# Exploring a nanobody against a GIY-YIG domain-containing protein

The target, a GIY-YIG domain-containing protein: MNWLVYLIRCSDGTLYTGITTDIERRLREHATGKGAKYFRGRQPVELLYLEEGHDRSSASKREIAIKRLRRTEKDLLPASTSNSLSRPDFALSWSPLLREVAVRQDPAATAP

The starting nanobody, numbered sequentially along its chain: QVQLVESGGGLVQPGGSLRLSCVDSRSTYTYKSMNWYRQAPGKERELVAALTSGGTTNYADSVKGRFTISRDNAKNTVYLQMRDLKPEDTAVYYCNLERKYGLVPDPWGQGTQVTVSS

In silico complex, binder last:
């Protein structure tokens, strides 16, 4: 089965590790309050890591292993060769829909 | 947390030059483009220059031939070299990283003021 292991940077700077069979659906769930309780009060900001080639059991074991890493070790995962996001031929159908959950920000400090 | 810091602005006479810098203090592995925007008083923010991860550049018509965007990967720094500056270039300049797998837009930094006046 095509289970994925993923790592997300959150709005508070923390990192969230999870598994899923459909990364776009799961990220939308997290962003709209239908996902993990961890995202009550946090926004998913950036998908940093995606690891393919798992079944449910191996994905669960990998998730646990990643959660046990020190933050400095987790910070190395985006550059690793196991990260599908870093391959030049890899593409997700990431749409403006995920960007549409972004809140407007005041982009400039008021000029004095 | 803001991770992009703009610098290099200042007061310059017409015809002068400035080089703006934008430092990304975090490594960014998967980006779509690195961009410079500007906002003059009373105007909307506008894209000035963009550099894609593939090396393609794009410029606003008003700055073509005068501004050059570049990146020094060793320093994690994006530059905007501005030459032949005109009063119309007066604005706060912002850099922005468009992430390939970003789920929300990055927040804007404080920017750097460029003032072209004699």
């Amino acid at each position: 089965m095509n289970w994925l292991v993923y790592l997300i940077r959150c709005s508070d700077g923390t990192l969230y590790t999870g598994i899923t069979t459909d990364i776009e659906r799961r990220l939308r769930e997290h962003a709209t309050g239908k996902g993990a309780k961890y995202f009550r009060g946090r926004q998913p900001v950036e998908l940093l890591y995606l690891e393919e080639g798992h079944d449910r059991s191996s994905a669960s074991k990998r998730e646990i292993a990643i959660k046990r890493l020190r933050r400095t070790e987790k910070d190395l995962l985006p550059a690793s060769t196991s990260n599908s996001l870093s391959r030049p031929d890899f593409a997700l159908s990431w749409s403006p829909l995920l960007r549409e959950v972004a809140v407007r920000q005041d982009p400039a400090a008021t000029a004095p | 947390q803001v991770q992009l810091v703009e610098s290099g602005g200042g007061l310059v006479q017409p015809g002068g030059s400035l080089r703006l810098s934008c430092v990304d203090s975090r490594s960014t592995y998967t980006y779509k483009s690195m961009n410079w925007y500007r906002q003059a008083p009373g105007k909307e923010r506008e894209l000035v220059a963009a550099l894609t991860s593939g090396g393609t550049t794009n410029y606003a018509d008003s700055v073509k031939g005068r501004f050059t965007i570049s990146r020094d990967n060793a320093k994690n720094t994006v530059y905007l070299q501005m030459r032949d500056l005109k009063p119309e270039d007066t604005a706060v300049y912002y850099c922005n990283l468009e992430r390939k797998y970003g789920l929300v837009p990055d927040p804007w930094g404080q920017g750097t003021q460029v003032t072209v006046s004699s």

All structures here, and all verdicts on whether a replacement helps, harms or maintains binding, are computed rather than measured.

## 1. What happens when the binder's arginine 99 is changed to tyrosine?

Predicted affinity falls relative to the starting design, which is the first template. Arg99, in the binder's CDR3 loop, packs against the target's Glu46 and forms a salt bridge with it, despite the like charge of target Arg9 nearby. The mutant cannot be placed confidently, plausibly because neutral tyrosine gives up that charge pairing.

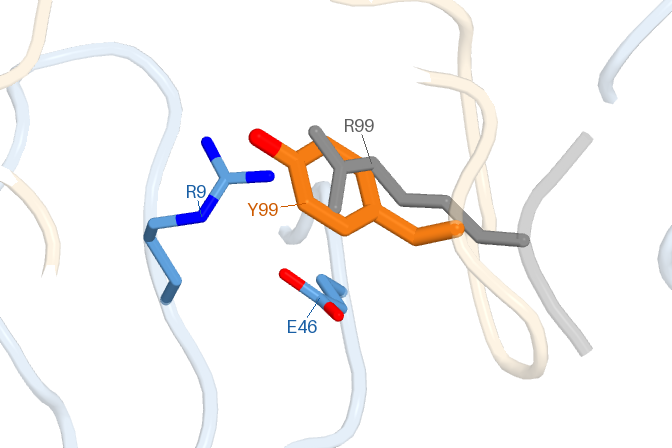
Arginine 99 to tyrosine, with the old side chain in gray, the new one in orange and target Arg9 and Glu46 in blue. Dashes in these pictures mark polar contacts in a single prediction; a bond that most other predictions lack is treated as absent in the text.

## 2. How does the binder respond to changing threonine 30 to glycine?

The mutant performs about as well as the template in silico, so the template stays. Thr30, in CDR1, only grazes target Glu46 and Leu85. Glycine keeps no steady contact and the pose shifts, suggesting that threonine contributes little here.

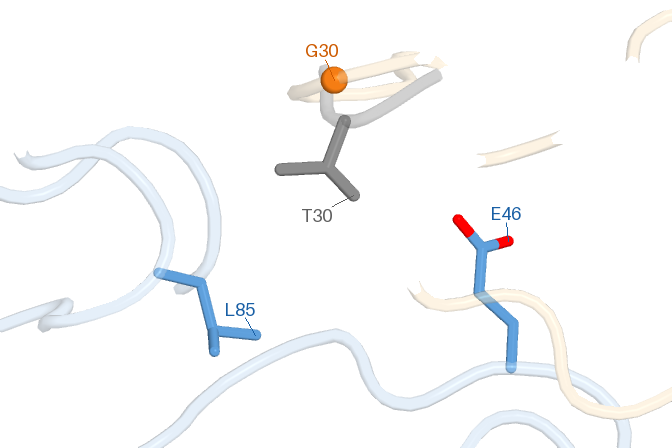
Threonine 30 to glycine, with target Glu46 and Leu85.

## 3. What follows from tyrosine 101 to arginine, valine 104 to isoleucine and proline 107 to asparagine?

The modelled interface deteriorates sharply. In the template's CDR3, Tyr101 packs against target Leu47, Leu85 and Leu92 and makes a backbone hydrogen bond with Leu47. Binder Val104 rests on target Val45, and binder Pro107 skims target Gln105. No reliable pose remains. A charge among the leucines is a plausible culprit, but this mutant cannot separate the replacements.

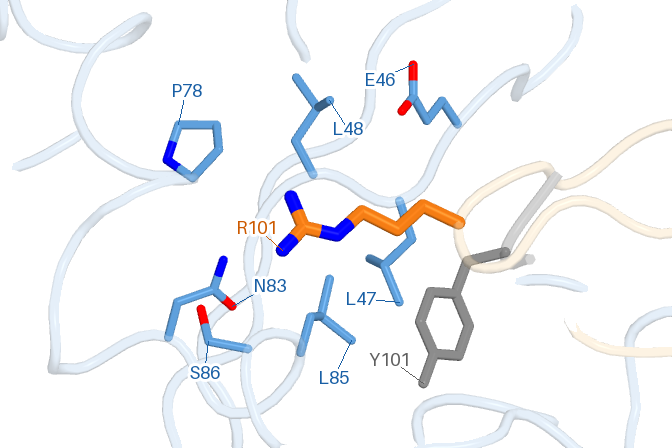
Tyrosine 101 to arginine, with target residues including Leu47, Leu48 and Leu85.

## 4. What about glycine 102 to arginine, leucine 103 to phenylalanine and valine 104 to leucine?

Together they are predicted to diminish binding greatly. The binder's Leu103 nestles among target Leu27, Pro44, Val45, Glu46, Trp94 and Leu98, and its backbone hydrogen-bonds to Val45. Flanking it, Gly102 brushes target Val45 and Glu46, while Val104 packs on Val45. Enlarging all three may crowd this stretch of CDR3, though the mutant's placement is too uncertain to tell.

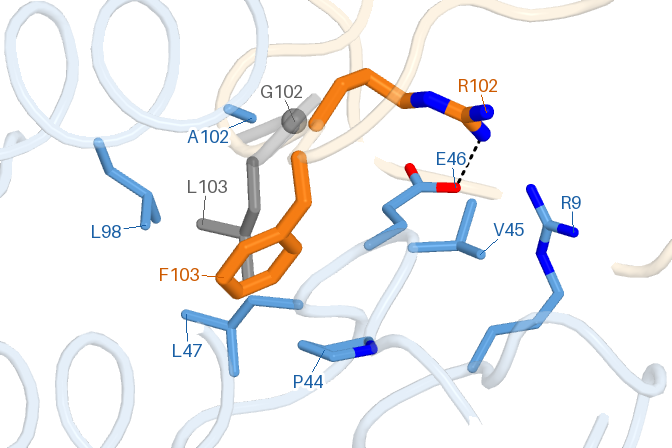
Leucine 103 to phenylalanine and glycine 102 to arginine, with target residues including Pro44, Val45, Glu46 and Leu98.

## 5. What does changing tyrosine 101 to asparagine do?

The mutant is far inferior by the score and has no dependable pose. Small, polar asparagine probably cannot cover target Leu47, Leu85 and Leu92 as the binder's aromatic ring does. It could in principle make the same backbone hydrogen bond, which points to the side chain as the missing ingredient.

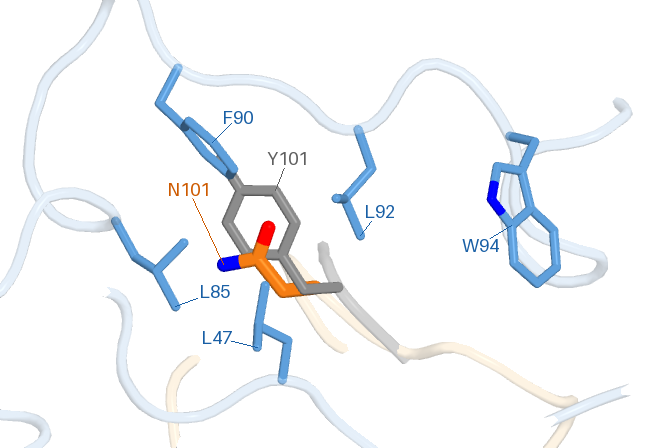
Tyrosine 101 to asparagine, with target Leu47, Leu85, Phe90, Leu92 and Trp94.

## 6. How do threonine 28 to isoleucine, tyrosine 101 to phenylalanine and glycine 102 to arginine fare together?

They underperform the template in silico, and the binder's position becomes uncertain. Its Thr28, in CDR1, has no steady target contact to lose. Phe101 keeps the ring that lies against the target's leucines but lacks the hydroxyl, and Arg102 brings bulk and charge where glycine only skims target Val45 and Glu46. The loss cannot be assigned to any one replacement.

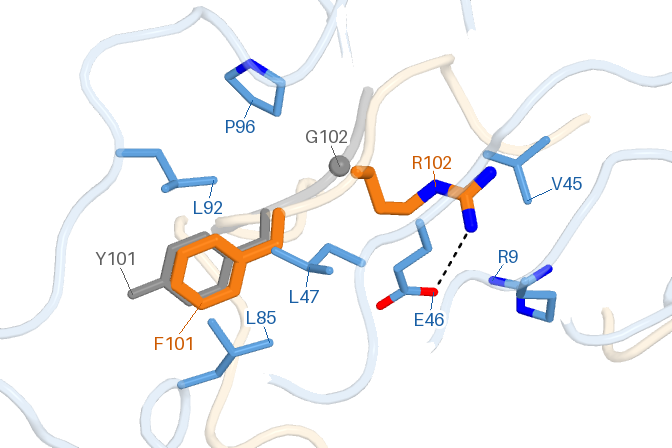
Tyrosine 101 to phenylalanine and glycine 102 to arginine, with target residues including Val45, Glu46, Leu47 and Leu85.

## 7. What comes of arginine 26 to tyrosine, tyrosine 101 to asparagine and valine 104 to phenylalanine?

Predicted affinity falls steeply, and no trustworthy pose emerges. In the template, CDR1's Arg26 lightly touches target Arg9, Tyr101 covers the target's leucines and Val104 meets target Val45. Asn101 alone causes a large drop in mutant 5, so it may suffice to explain this result, leaving the other replacements unjudged.

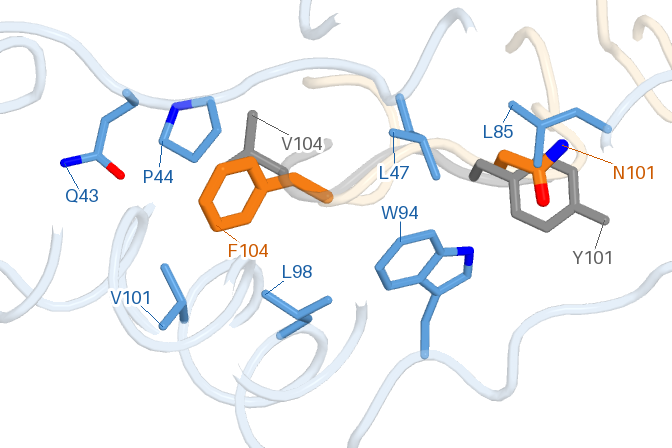
Tyrosine 101 to asparagine and valine 104 to phenylalanine, with target residues including Pro44, Leu47 and Leu85.

## 8. What is the effect of changing arginine 99 to glycine?

This replacement is predicted to diminish binding severely, leaving the pose unresolved. Glycine can supply neither the salt bridge nor the side-chain packing with target Glu46, and it may loosen CDR3. With tyrosine also unfavorable here, the inference is that bulk alone does not replace arginine's positive charge.

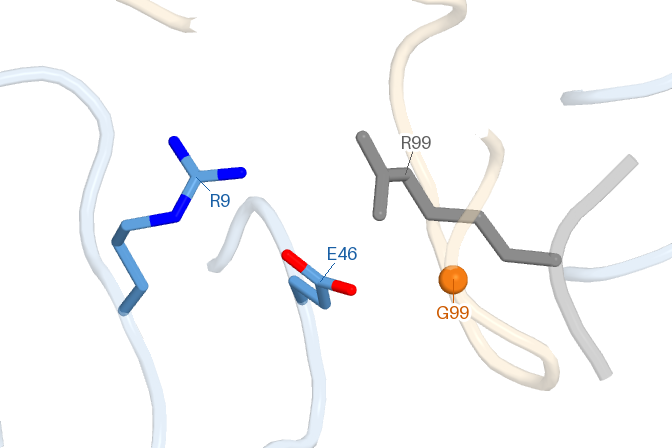
Arginine 99 to glycine, with target Arg9 and Glu46.

## 9. How does valine 104 to isoleucine fare alone?

Predicted affinity is essentially unchanged, and the template is retained. The pose shifts, but the binder's Ile104 packs against target Val45 just as valine does. Both are branched and hydrophobic, and the extra carbon finds no new partner. This replacement is therefore unlikely to be the main problem in mutant 3.

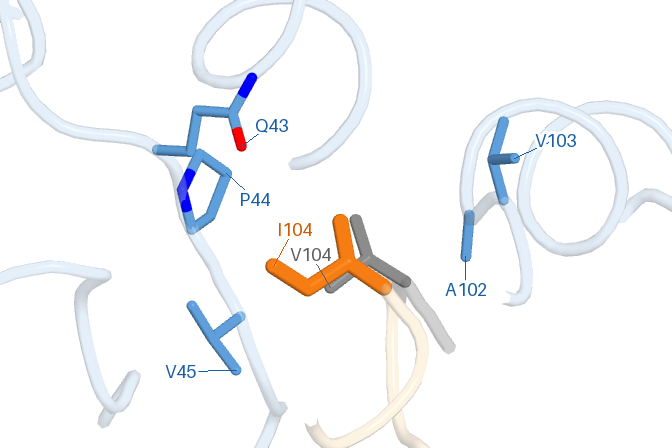
Valine 104 to isoleucine, with target residues including Gln43, Pro44 and Val45.

## 10. What happens on changing tyrosine 101 to leucine?

The mutant underperforms by a wide margin in silico and cannot be positioned with confidence. Leucine might seem a natural partner for target Leu47, Leu85 and Leu92, but it is shorter than tyrosine and has neither a flat ring nor a hydroxyl. Hydrophobicity alone appears insufficient.

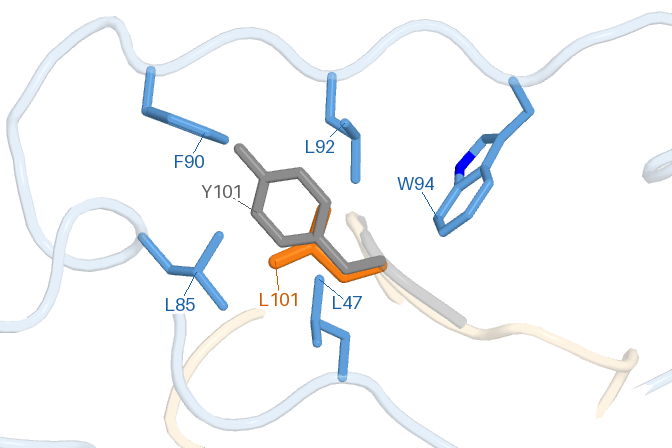
Tyrosine 101 to leucine, with target Leu47, Leu85, Phe90, Leu92 and Trp94.

## 11. What does the binder make of glycine 102 to alanine?

The modelled interface improves, and this mutant becomes the template. Alanine keeps glycine's light touch on target Val45 and Glu46 and, in a shifted pose, also brushes target Pro96 and Leu97. Its methyl group may fill a little space or stiffen CDR3, but such faint contacts do not settle the cause.

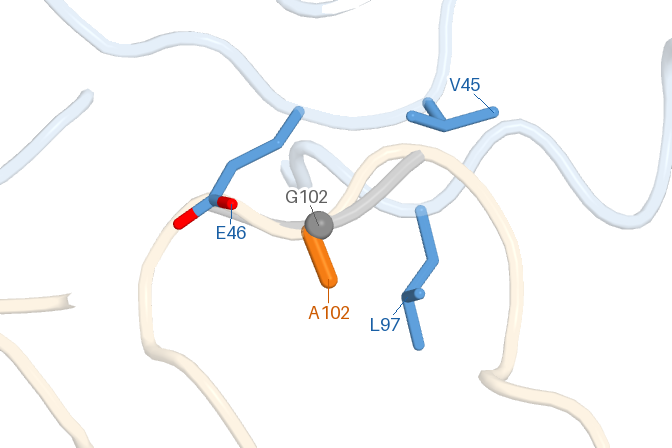
Glycine 102 to alanine, with target Val45, Glu46 and Leu97.

## 12. What results from changing leucine 103 to histidine?

Predicted affinity falls dramatically. In the new template, the binder's Leu103 packs against target Leu27, Pro44, Val45, Glu46, Pro96 and Leu98, with backbone hydrogen bonds to Val45 and Leu98. The mutant yields no convincing pose. A flat, polar histidine ring probably suits this largely hydrophobic pocket poorly.

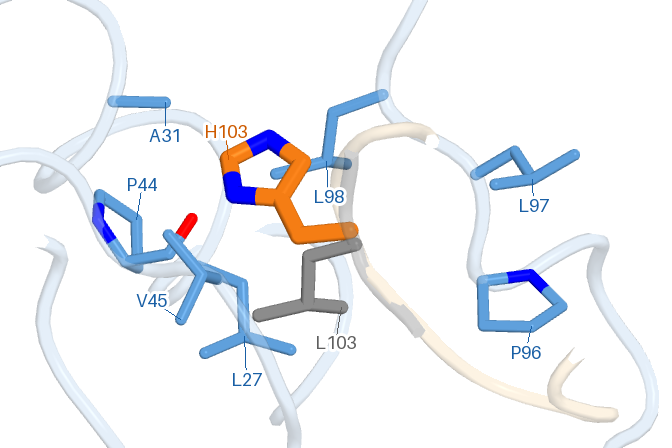
Leucine 103 to histidine, laid onto the template's pose, with target residues including Leu27, Pro44, Val45 and Leu98.

## 13. How does valine 104 to phenylalanine fare alone?

It is inferior to the template by the score. The ring keeps the contact with target Val45 and also reaches the target's Gln43, Val101 and Ala102, so the contacts do not explain the loss. Since isoleucine is tolerated, this position may simply prefer a compact, branched side chain.

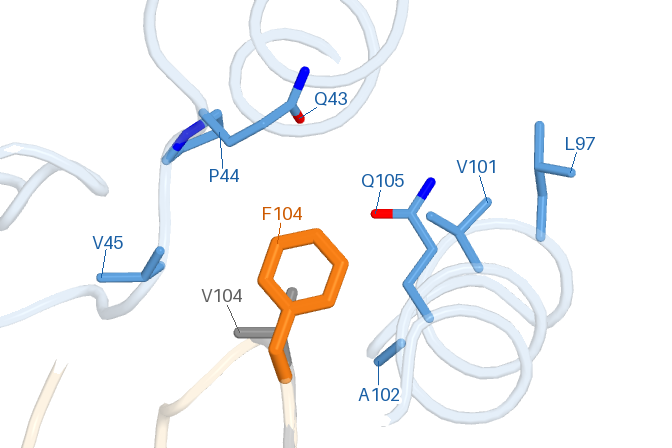
Valine 104 to phenylalanine, with target residues including Gln43, Val45, Val101 and Ala102.

## 14. What follows from threonine 30 to phenylalanine, threonine 56 to serine and alanine 102 to glycine?

The combination is predicted to boost binding and becomes the template. Where Thr30 only grazes target Leu85, Phe30 packs against target Pro78, Leu85 and Ser86. Binder position 56, in CDR2, has no steady contact before or after. The restored Gly102 still skims target Val45 and Glu46, and brushes Ser95 in place of Pro96 and Leu97.

As the pose shifts, binder Tyr29 gains a hydrogen bond to the backbone of target Asp75, Tyr101 reaches target Phe90, and Leu103 stops packing on target Leu98. Phe30's ring on a largely nonpolar patch is an appealing explanation, but its effect is not isolated.

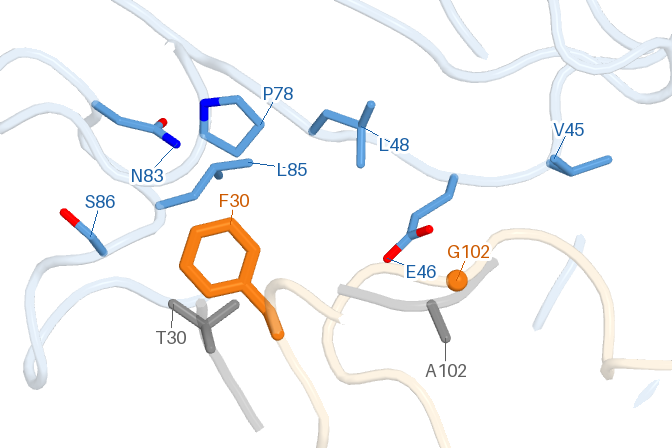
Threonine 30 to phenylalanine and alanine 102 to glycine, with target residues including Val45, Glu46, Pro78, Leu85 and Ser86.

## 15. What does tyrosine 101 to arginine do by itself?

The modelled interface deteriorates drastically, with no credible pose. The template's Tyr101 packs against target Leu47, Leu85, Phe90 and Leu92 and hydrogen-bonds to the backbones of Leu47 and Leu85. A flexible, charged side chain is probably costly to bury here, which could also account for mutant 3.

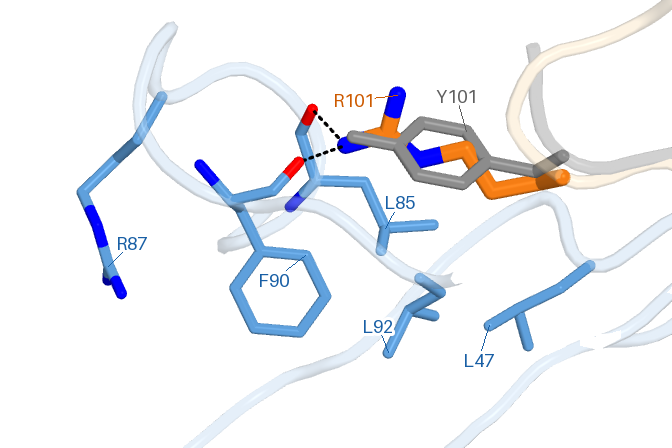
Tyrosine 101 to arginine, with target Leu47, Leu85, Arg87, Phe90 and Leu92.

## 16. What is the effect of changing tyrosine 29 to phenylalanine?

The mutant is about level by the score, so the template keeps Tyr29. This CDR1 residue packs against target Leu48 and Pro78 and hydrogen-bonds to the backbone of target Asp75. Phenylalanine retains only the Pro78 contact, suggesting that the hydroxyl is dispensable here.

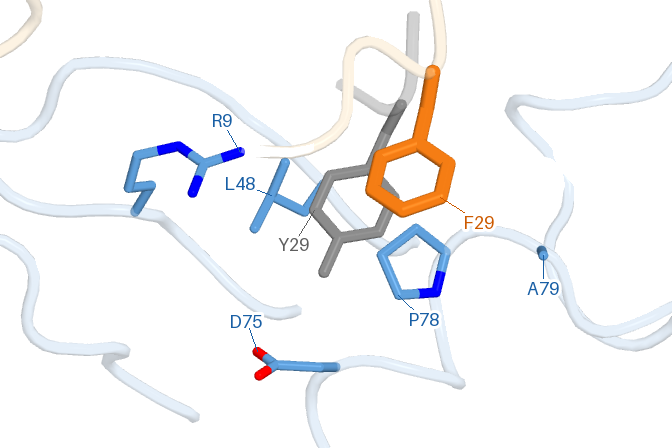
Tyrosine 29 to phenylalanine, with target residues including Leu48, Asp75 and Pro78.

## 17. How does threonine 28 to isoleucine fare alone?

The mutant outperforms the template in silico and takes its place. Neither side chain makes steady contact with the target. Elsewhere, binder Leu103 regains its packing on target Leu98, while Tyr101 loses target Phe90. The contacts offer no direct explanation, though isoleucine may alter how CDR1 sits.

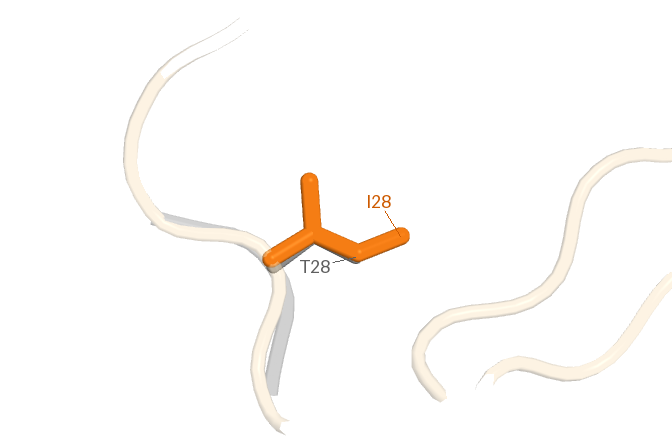
Threonine 28 to isoleucine, with no target residue near enough to be drawn.

## 18. What happens when tyrosine 101 to phenylalanine is the only replacement?

Predicted affinity falls, and the template stands. Phe101 keeps the backbone hydrogen bond with target Leu47 and the packing on Leu47, Leu85 and Leu92, and adds Phe90. However, the hydrogen bond to the backbone of target Leu85 disappears. The pose shifts, and binder Leu103 loses its packing on target Pro96 and Leu98 and its backbone bond to Leu98. The hydroxyl may help hold the loop in place.

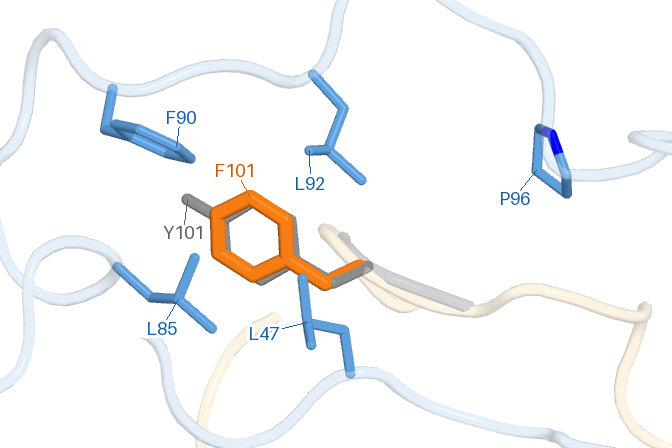
Tyrosine 101 to phenylalanine, with target Leu47, Leu85, Phe90, Leu92 and Pro96.

## The final design and what the target favors

The best design is mutant 17: QVQLVESGGGLVQPGGSLRLSCVDSRSIYFYKSMNWYRQAPGKERELVAALTSGGSTNYADSVKGRFTISRDNAKNTVYLQMRDLKPEDTAVYYCNLERKYGLVPDPWGQGTQVTVSS

It carries threonine 28 to isoleucine, threonine 30 to phenylalanine and threonine 56 to serine, with position 102 back at glycine. It is far superior to the starting design by the score, although its predicted interface is only moderately confident.

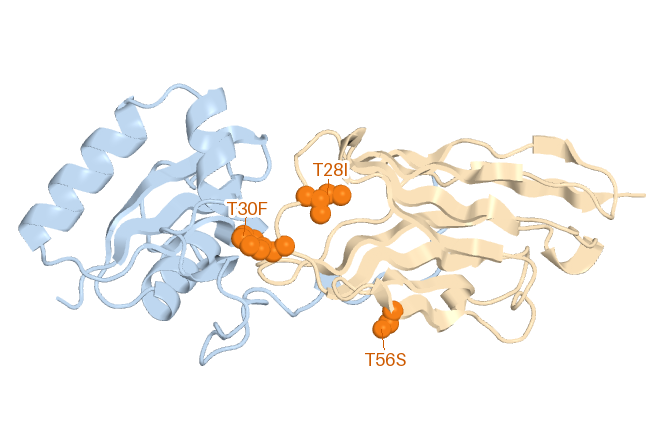
The whole final complex, with the target in pale blue, the binder in pale orange and the side chains that differ from the start as orange spheres.

The predictions favor a CDR3 that hydrogen-bonds along the target strand from Val45 to Leu47. Binder Arg99 supplies a positive charge for target Glu46. Tyr101 offers a ring to the target's leucines and, apparently, a hydroxyl to the Leu85 backbone. Leu103 fills the hydrophobic pocket around target Leu27, Pro44 and Leu98. Between these last two, the best-scoring designs have glycine or alanine at 102, while valine or isoleucine suits 104.

In CDR1, the predictions favor aromatic rings at 29 and 30 against the target's Pro78 and Leu85 patch, although Phe30 is tested only in combination. Ile28 helps in the model without steady target contact.

They disfavor removing the charge at binder position 99, any tested substitute for Tyr101, a polar ring at 103 and a bulky ring at 104.